The surface this nanobody covered on its target, a magnesium transporter from an unclassified Novosphingobium, was mostly helical. A short loop of glycines and aspartates lay beside helices that displayed a tyrosine, a tryptophan and aliphatic side chains among charged neighbours.

Target sequence: MTLEEANQTLRSGDGDIRPIIDWLHDEDATVLLPLLLDAETRTSVLYILSELPARRIPAPLRAAIREMMPGLDGPERLWAEEVLSDFCE

Starting nanobody: EVQLVESGGGTVQPGGSLRLSCEVSGTGYSIWKVGWDRQAPGKQRELVATILDNGIKNYADSVKGRFAISRDKDKNTVYLEMNNLKPEDTAVYYCDVKSRPRDSGRSFRSWGQGTQVTVSS

Folding the sequences together gives this model.
């Protein structure tokens, strides 16, 4: 799978994210950074990250989520909190 | 408080179809994730399907192409249409909801009592 294929899935409005999760087992999840920064795909990326083990969420993504947290509300904030808290301990 | 009512389970022959429903009721909350888990005897609970508020879905590989999750926001109901059922689909199916009360910044997760699906040949 490529980043552009993942992008198309997340913009479809009814796509299945399981192939993206499977792809990230063998890929560095940092490749999703452009989609995390894009407001149209951000919520779906945050959900995808919440389904990964915390050890698979690279520091650049965690840092980006922490930096955007003050500006998030609603579902995006809840997903972001889930991602940052899943393996805090 | 959120209340969950699952229905639609039953016994069918292999190749049969069932439609599960999860009606979410209560006031003062927003729902942003609904899904179905299942647990077969002697096995761990596993994700079956999830639907987000924006329509994005997540299916387990074992059910992809056979099951379809959908949501009726007007009725606060989520459906799981199960087609081409196999004996390995036999399990208790649980509706799994993540929600946030309108007067709280915290989210919480709720499960229903479960509905039995049996596929026997």
């Amino acid at each position: 799978m490529t980043l552009e294929e993942a992008n198309q899935t997340l913009r479809s409005g009814d796509g299945d994210i399981r192939p993206i999760i499977d792809w990230l087992h063998d890929e560095d999840a940092t490749v999703l950074l452009p989609l995390l920064l894009d407001a149209e795909t951000r919520t779906s990326v945050l959900y995808i990250l919440s389904e990964l083990p915390a050890r698979r969420i690279p520091a650049p993504l965690r840092a980006a989520i922490r930096e955007m947290m003050p500006g998030l509300d609603g579902p995006e904030r809840l997903w972001a909190e889930e991602v940052l808290s899943d393996f805090c301990e | 408080e959120v209340q969950l009512v699952e229905s639609g389970g039953g016994t069918v022959q292999p190749g049969g179809s069932l439609r599960l429903s999860c009606e979410v009721s209560g006031t003062g909350y927003s729902i942003w994730k609904v899904g179905w888990d299942r647990q077969a005897p002697g096995k761990q609970r596993e994700l079956v399907a999830t639907i987000l508020d924006n329509g994005i879905k997540n299916y387990a590989d074992s059910v992809k192409g056979r099951f379809a999750i959908s949501r009726d926001k007007d009725k606060n109901t989520v459906y799981l249409e199960m087609n081409n059922l196999k004996p390995e689909d036999t399990a208790v199916y649980y509706c799994d909801v993540k929600s946030r009360p309108r007067d709280s910044g915290r989210s919480f997760r709720s499960w229903g009592q479960g509905t039995q699906v049996t596929v026997s040949s």

Residues are numbered sequentially along each chain, not by an antibody scheme. All structures and outcomes here were computed, so they are plausible predictions that no experiment has checked. Each mutant was compared with the reference, meaning the best design up to that point.

## Mutant 1: positions 32 and 33

Bearing the W32→Y and K33→L substitutions in CDR1, the binder was predicted to bind more strongly. The starting design could not be placed reliably on the target. Now Y32 lay against the target's W79 and hydrogen-bonded to its E82, while L33 nestled against target Y47 and W79.

Tyrosine offers both a ring and a polar tip, and leucine suits aromatic neighbours, but the two arrived together and neither could take sole credit. This mutant became the reference.

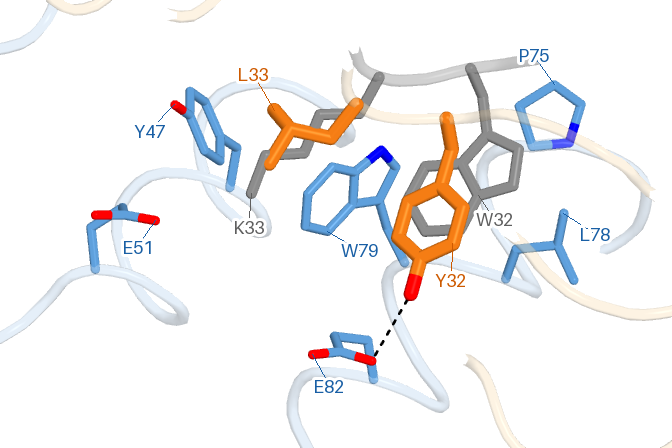
W32→Y and K33→L near target Y47, W79 and E82, with old side chains in gray, new ones in orange and target residues in blue. Here and below, any dashes link polar atoms that lie close in one sampled model; the text counts only contacts that most of the models share.

## Mutant 2: position 100

In this binder, R100→V in CDR3 reduced predicted binding. The arginine had rested on target L78 and formed a salt bridge with target E81, whereas the valine mutant had no dependable placement. Losing reach and charge may have mattered in this particular background. R100 stayed.

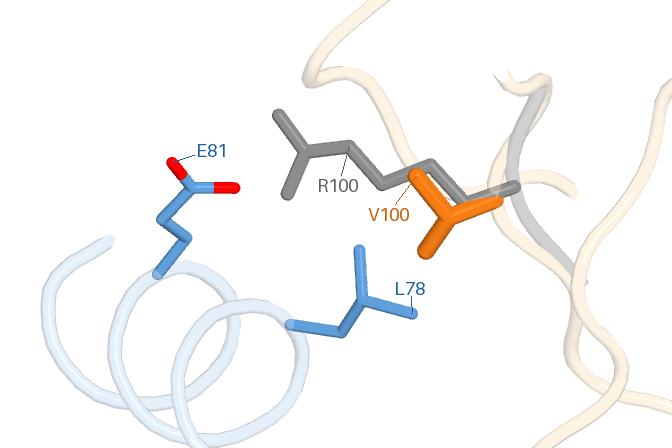
R100→V, overlaid on the reference pose, beside target L78 and E81.

## Mutant 3: position 55

Following G55→V in CDR2, modelled binding was sharply reduced. The glycine had only grazed the target loop at G13, D14 and G15, yet replacing it left the binding mode uncertain. Glycine fits tight spaces and allows backbone angles that other residues resist, and either property could have been needed here.

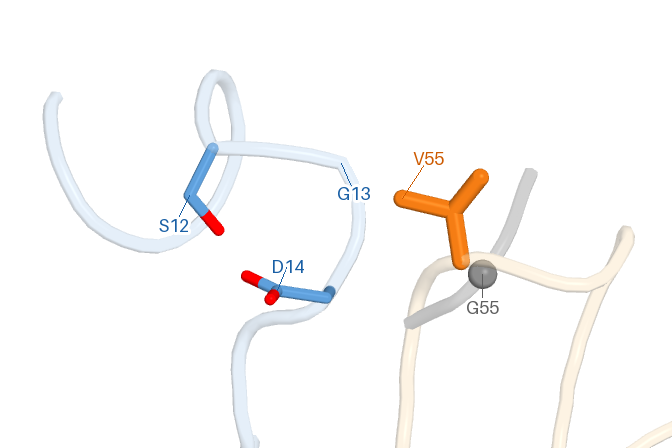
G55→V, overlaid on the reference pose, beside target S12, G13 and D14.

## Mutant 4: positions 56 and 57

With I56→H and K57→L in CDR2, binding was expected to fall far below the reference. I56 had packed against target L10 and G15, and the backbone of K57 had hydrogen-bonded to that of target G15 and I17. No convincing complex remained. The more polar histidine may have suited that spot poorly and disturbed the backbone pairing next door, though the leucine could also have contributed.

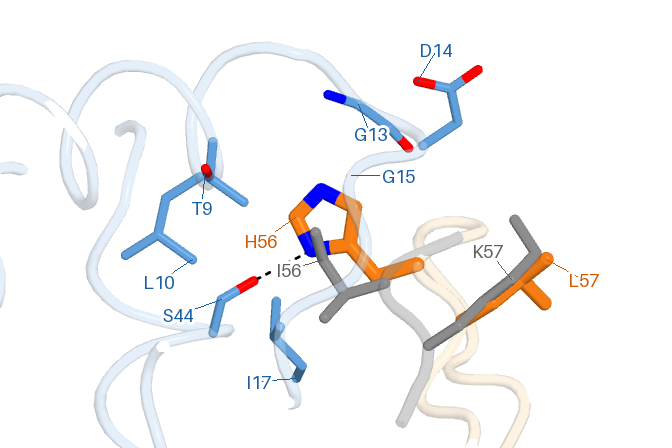
I56→H and K57→L near target L10, G15 and I17.

## Mutant 5: positions 55, 56, 58 and 59

Together, G55→T, I56→L, N58→P and Y59→T were likely a major setback. This CDR2 stretch had followed the target loop, with N58 touching target I17 and Y47 and hydrogen-bonding to its R18, and Y59 lying against target D16. The mutant found no clear seat. Proline restricts the backbone and lacks asparagine's hydrogen-bonding groups, but losing G55 might have been enough.

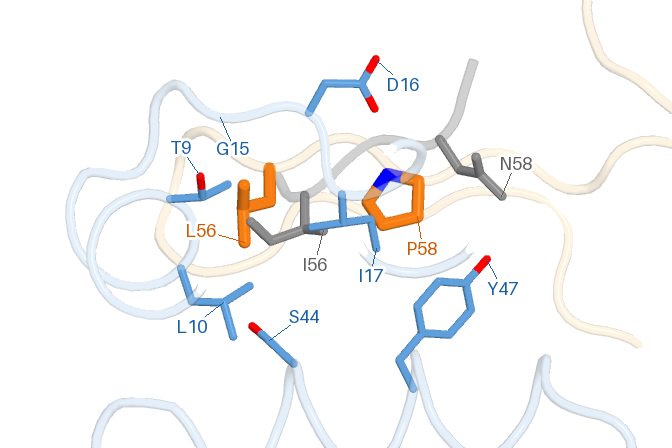
I56→L and N58→P near target L10, D16, I17 and Y47.

## Mutant 6: position 30

Carrying S30→T in CDR1, the binder was predicted to hold the target more tightly. Serine had barely reached target L78, while threonine packed against it. The extra methyl group plausibly supplied a little nonpolar surface for the leucine without giving up the hydroxyl. T30 joined Y32 and L33 in the new reference.

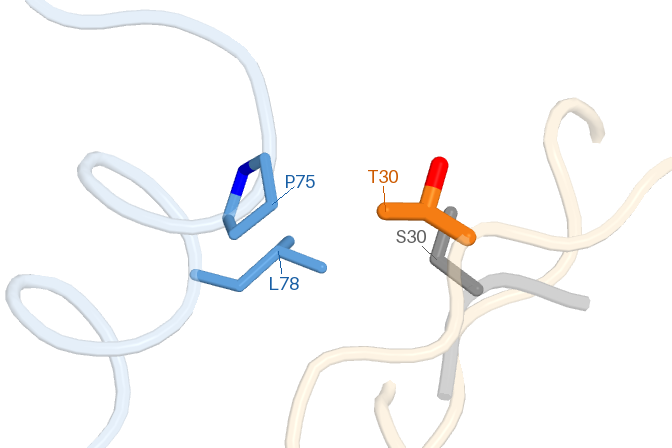
S30→T beside target P75 and L78.

## Mutant 7: positions 33 and 98

In this background, L33→K and K98→L weakened computed binding. K33 kept contact with target Y47 but not W79, and in CDR3, L98 traded a salt bridge with target E82 for packing on target L78. Binder Y32 gained target G74, but binder T50 lost its hydrogen bond to target Y47, and binder R100 left target L78. The new packing apparently did not repay these losses, and the reference stood.

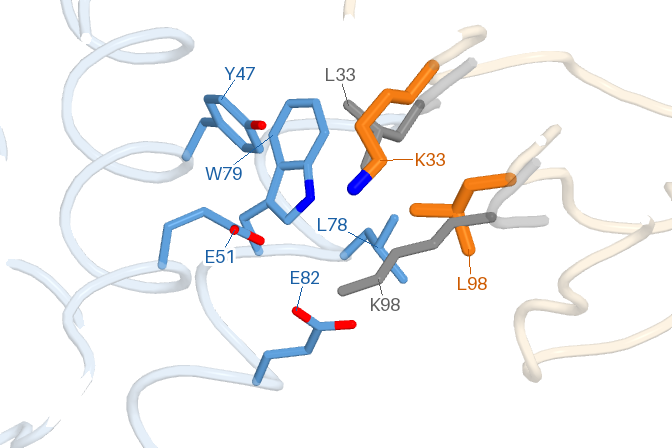
L33→K and K98→L near target Y47, L78, W79 and E82.

## Mutant 8: positions 30, 32, 33 and 100

After T30→G, Y32→W, L33→K and R100→E, predicted binding dropped steeply. Y32 had touched the target's P75, L78, W79 and E82, L33 had met its aromatic rings, and T30 and R100 had leaned on its L78. Like the starting design, which shared W32 and K33, this mutant had no trustworthy pose. Undoing the CDR1 gains was a reasonable explanation, with the effect of E100 unknown.

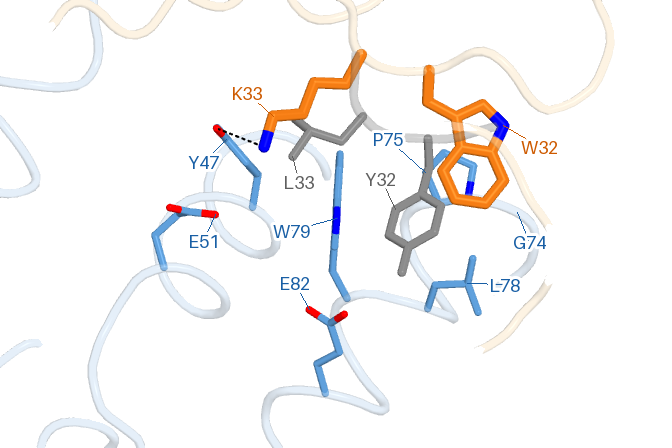
Y32→W and L33→K near target Y47, P75, W79 and E82.

## Mutant 9: positions 50, 52, 55 and 58

Once T50→S, L52→K, G55→R and N58→Y were made in CDR2, binding was expected to decrease greatly. T50 had hydrogen-bonded to target Y47, and L52 had sat against target Y47 and W79. The mutant could not be positioned with confidence. A charge in place of that leucine, or added bulk at 55 and 58, could each have spoiled the fit.

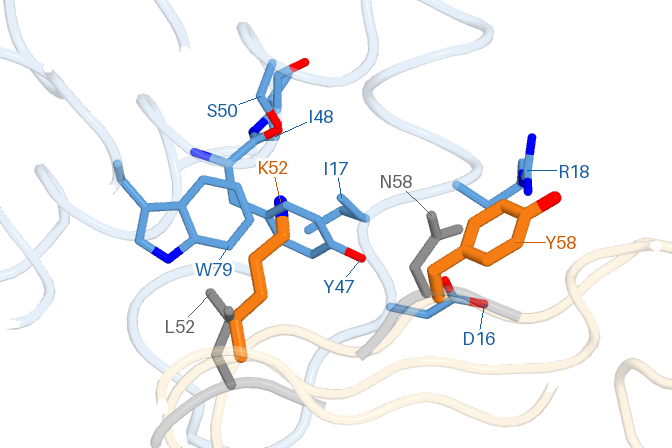
N58→Y and L52→K, overlaid on the reference pose, near target I17, R18, Y47 and W79.

## Mutant 10: positions 54 and 57

The pair N54→Q and K57→Y was likely a large step backward. N54 had hydrogen-bonded to target S44, and K57 had added a bond to the backbone of target D14 to its main-chain pairing. No settled arrangement replaced these. Glutamine may have been too long for the serine, and tyrosine a poor stand-in for a flexible lysine beside an acidic loop.

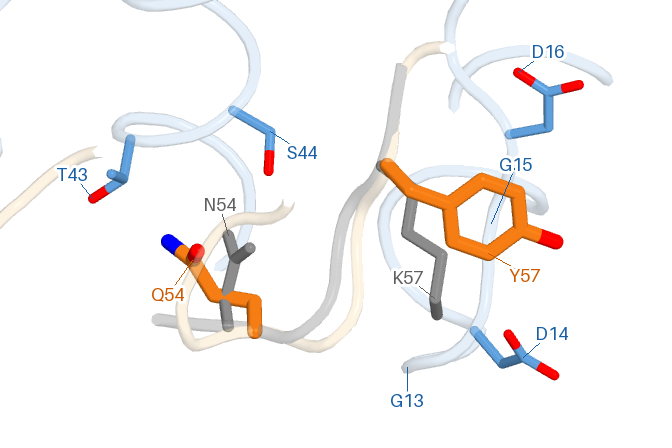
K57→Y and N54→Q near target D14, G15, D16 and S44.

## Mutant 11: positions 33 and 55

Bearing L33→G and G55→A, the binder was modelled as binding far less strongly. Glycine at 33 removed the side chain that had met target Y47 and W79, alanine added a methyl beside target G13, and the pose became unreliable. Even a small side chain at 55 may have been unwelcome, although this pair could not establish that.

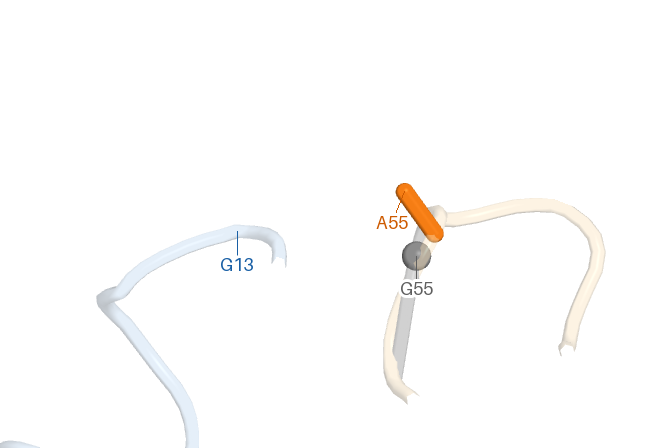
G55→A beside target G13.

## Mutant 12: position 33

On its own, L33→K reduced predicted binding. The lysine formed a salt bridge with target E51 and still touched target W79, but no longer packed on target Y47, which gained a hydrogen bond from binder N58. In this setting, leucine's contact with both rings seemed worth more, perhaps because charged groups pay a price for shedding water. L33 remained in the reference.

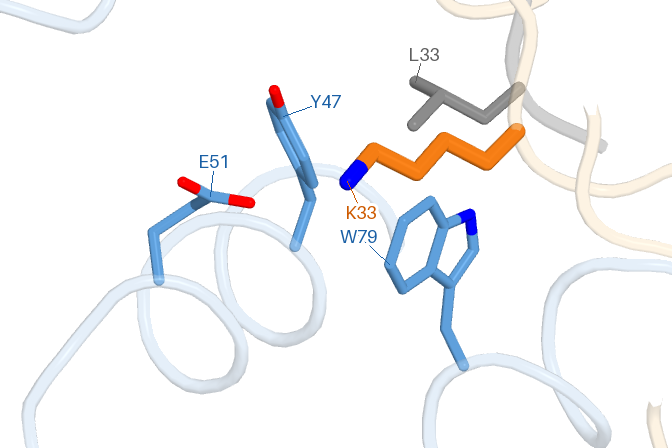
L33→K among target Y47, E51 and W79.

## Mutant 13: position 58

Following N58→L, computed binding was greatly reduced. Leucine packed against target I17, R18 and I21, but gave up asparagine's hydrogen bond to R18 and its contact with target Y47. With the rest of the binder unchanged, losing that link to Y47 may have been costly, though the contacts did not fully explain so large a drop.

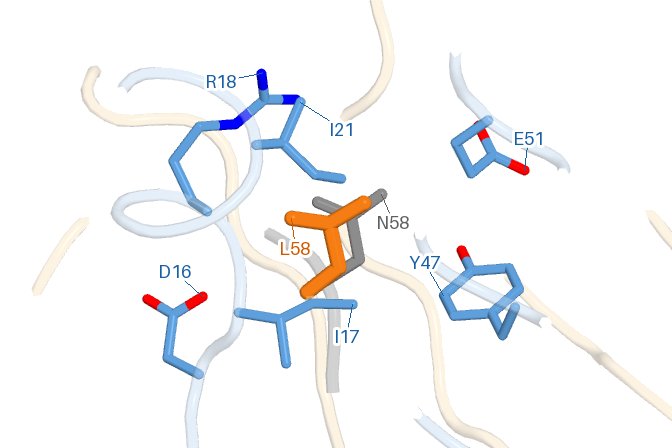
N58→L near target I17, R18, I21 and Y47.

## Mutant 14: positions 32, 33, 52 and 56

With Y32→V, L33→I, L52→W and I56→T in place, binding was expected to be much weaker than in the reference. The first three positions had all touched target W79, while I56 had lain against target L10, G15 and I17. The mutant had no well-defined placement. Its side chains around W79 were still hydrophobic, hinting that shape mattered too, but the polar threonine was another suspect.

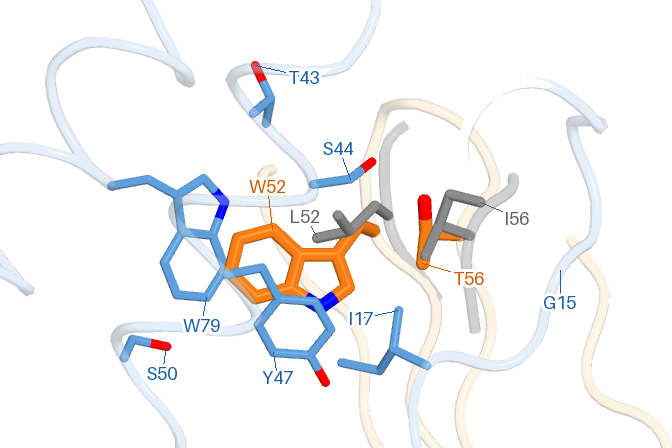
I56→T and L52→W, overlaid on the reference pose, near target I17, Y47 and W79.

## Mutant 15: positions 50, 52, 57 and 98

Combining T50→N, L52→M, K57→N and K98→F was likely a severe setback. The original residues had engaged the target's Y47, W79, acidic loop and E82, and no credible pose survived their replacement. Removing two lysines facing acidic regions may have hurt, as may reshaping the contacts with Y47.

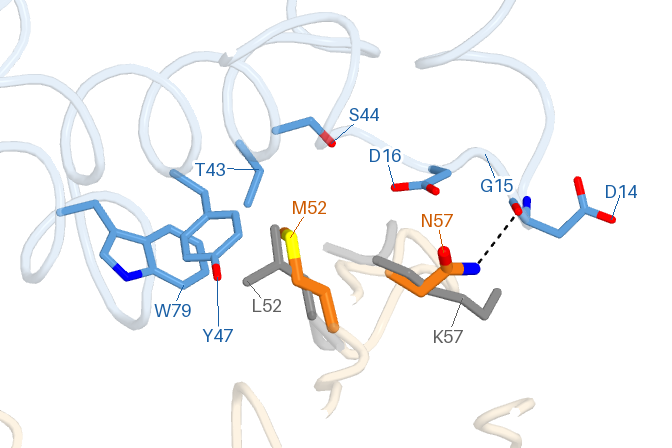
K57→N and L52→M near target D14, D16, Y47 and W79.

## Mutant 16: positions 33, 53, 98 and 100

Carrying L33→I, D53→S, K98→H and R100→N, the binder was predicted to bind much more weakly. L33, K98 and R100 had met the target around W79, E82 and L78 respectively. D53 had no consistent target contact, though it might have helped shape CDR2. With the mutant's position unresolved, no single cause stood out.

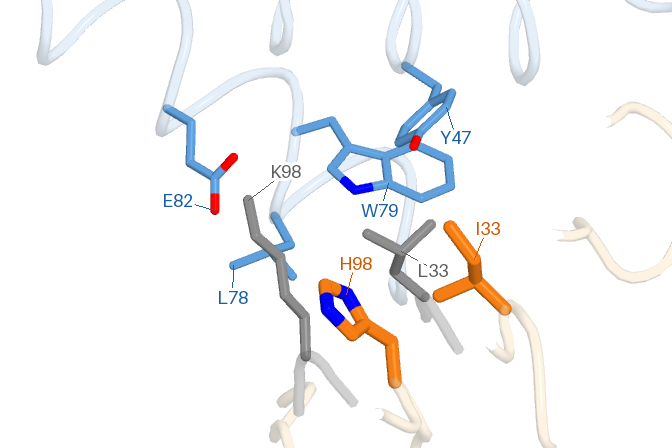
L33→I and K98→H near target Y47, L78, W79 and E82.

## Mutant 17: position 32

In this binder, Y32→K cut modelled binding drastically. The tyrosine had spread across target P75, L78 and W79 and hydrogen-bonded to target E82. Lysine could in principle have paired with that glutamate, but no firm pose emerged. The patch appeared to favor a broad ring over a complementary charge.

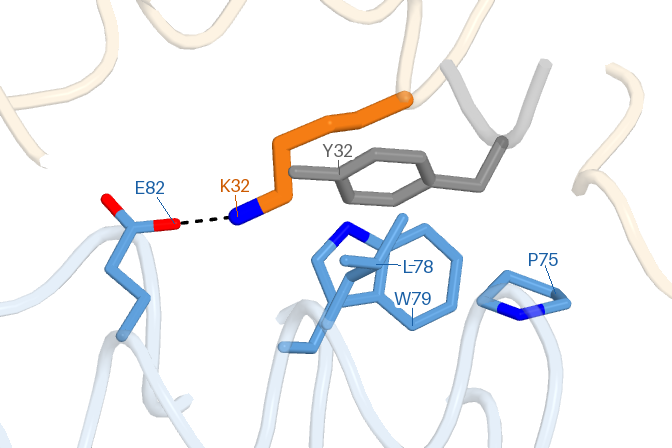
Y32→K near target P75, L78, W79 and E82.

## Mutant 18: positions 59 and 100

Following Y59→S and R100→H, predicted binding was essentially unaltered. S59 only brushed target D16 and R18, where tyrosine had made backbone hydrogen bonds, and H100 let go of target L78. The pose shifted: binder I56 reached target Y47 and binder K57 reached target D16, while binder Y32 left target L78 and W79 and binder N58 left target Y47. Gains may have offset losses, suggesting that neither replaced side chain was indispensable. The reference was kept.

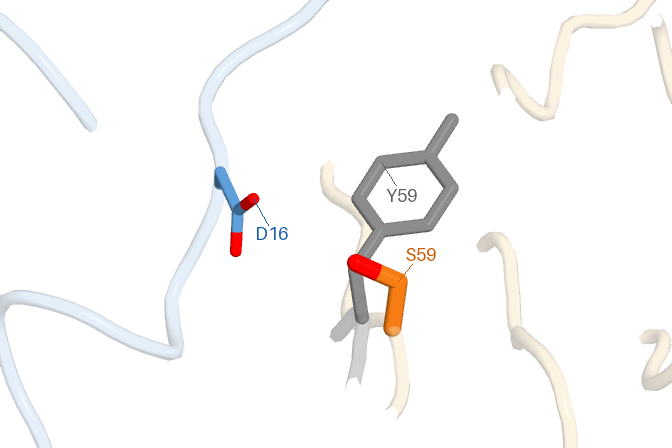
Y59→S beside target D16.

## Mutant 19: positions 33, 58, 98 and 100

Once L33→K, N58→L, K98→L and R100→E were combined, binding was expected to increase over the reference. L58 packed against target I17, R18 and I21 as in mutant 13, but now also reached target Y47 and E51. K33 touched target Y47, L98 exchanged the bridge to target E82 for packing on target L78, and E100 merely skimmed target G74.

Elsewhere, the binder's framework residue D61 gained a salt bridge with target R18. Binder Y32 left target W79 and gained G74, binder T50 switched from hydrogen bonding to packing on target Y47, and binder Y59 lost its backbone bond to target D16.

K33 and L58 had each fared worse alone, as had K33 with L98. Together with E100, they perhaps let the binder settle differently, giving L58 a fuller seat. No single substitution could be credited, and all four were kept.

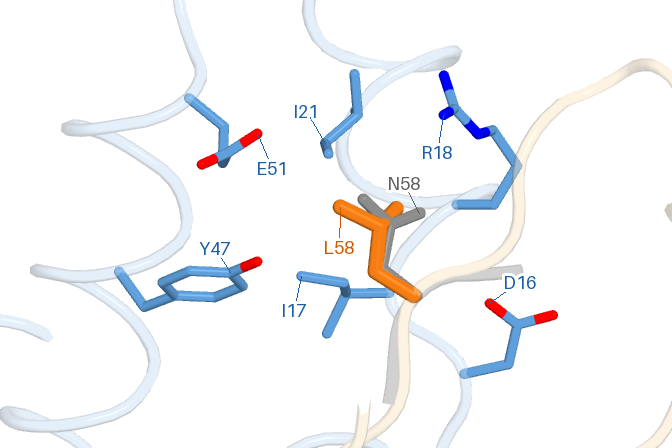
N58→L near target I17, R18, I21, Y47 and E51.

## What this target wants

Mutant 19 was the best design overall, predicted to bind far better than the start, with moderate confidence in its interface. Its net substitutions were S30→T, W32→Y, N58→L, K98→L and R100→E.

Final nanobody: EVQLVESGGGTVQPGGSLRLSCEVSGTGYTIYKVGWDRQAPGKQRELVATILDNGIKLYADSVKGRFAISRDKDKNTVYLEMNNLKPEDTAVYYCDVLSEPRDSGRSFRSWGQGTQVTVSS

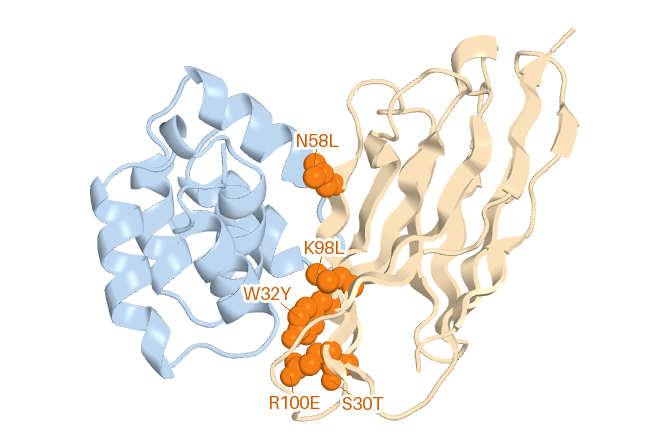
The final complex, with the target in pale blue, the binder in pale orange and side chains that differ from the start as orange spheres.

The predictions favored an interface carried largely by CDR2. Along the target loop, that meant glycine at 55, a nonpolar isoleucine at 56, and the backbone of K57 paired with target G15 and I17. Nearby, binder T50 and L52 covered target Y47, and binder N54 hydrogen-bonded to target S44, although these three were only varied alongside other residues.

Around target P75 and L78, the predictions favored tyrosine at binder position 32. Threonine at 30 helped when introduced, though its contact did not persist in the final complex. Binder positions 33, 58, 98 and 100 were best treated as a set: lysine, leucine, leucine and glutamate did best, packing on target Y47, I21 and L78 while binder D61 paired with target R18.

The predictions argued against adding a side chain at 55, trading the ring at 32 for a charge, rewriting several of CDR2's contacts at once, or adopting K33 or L58 without the rest of their set.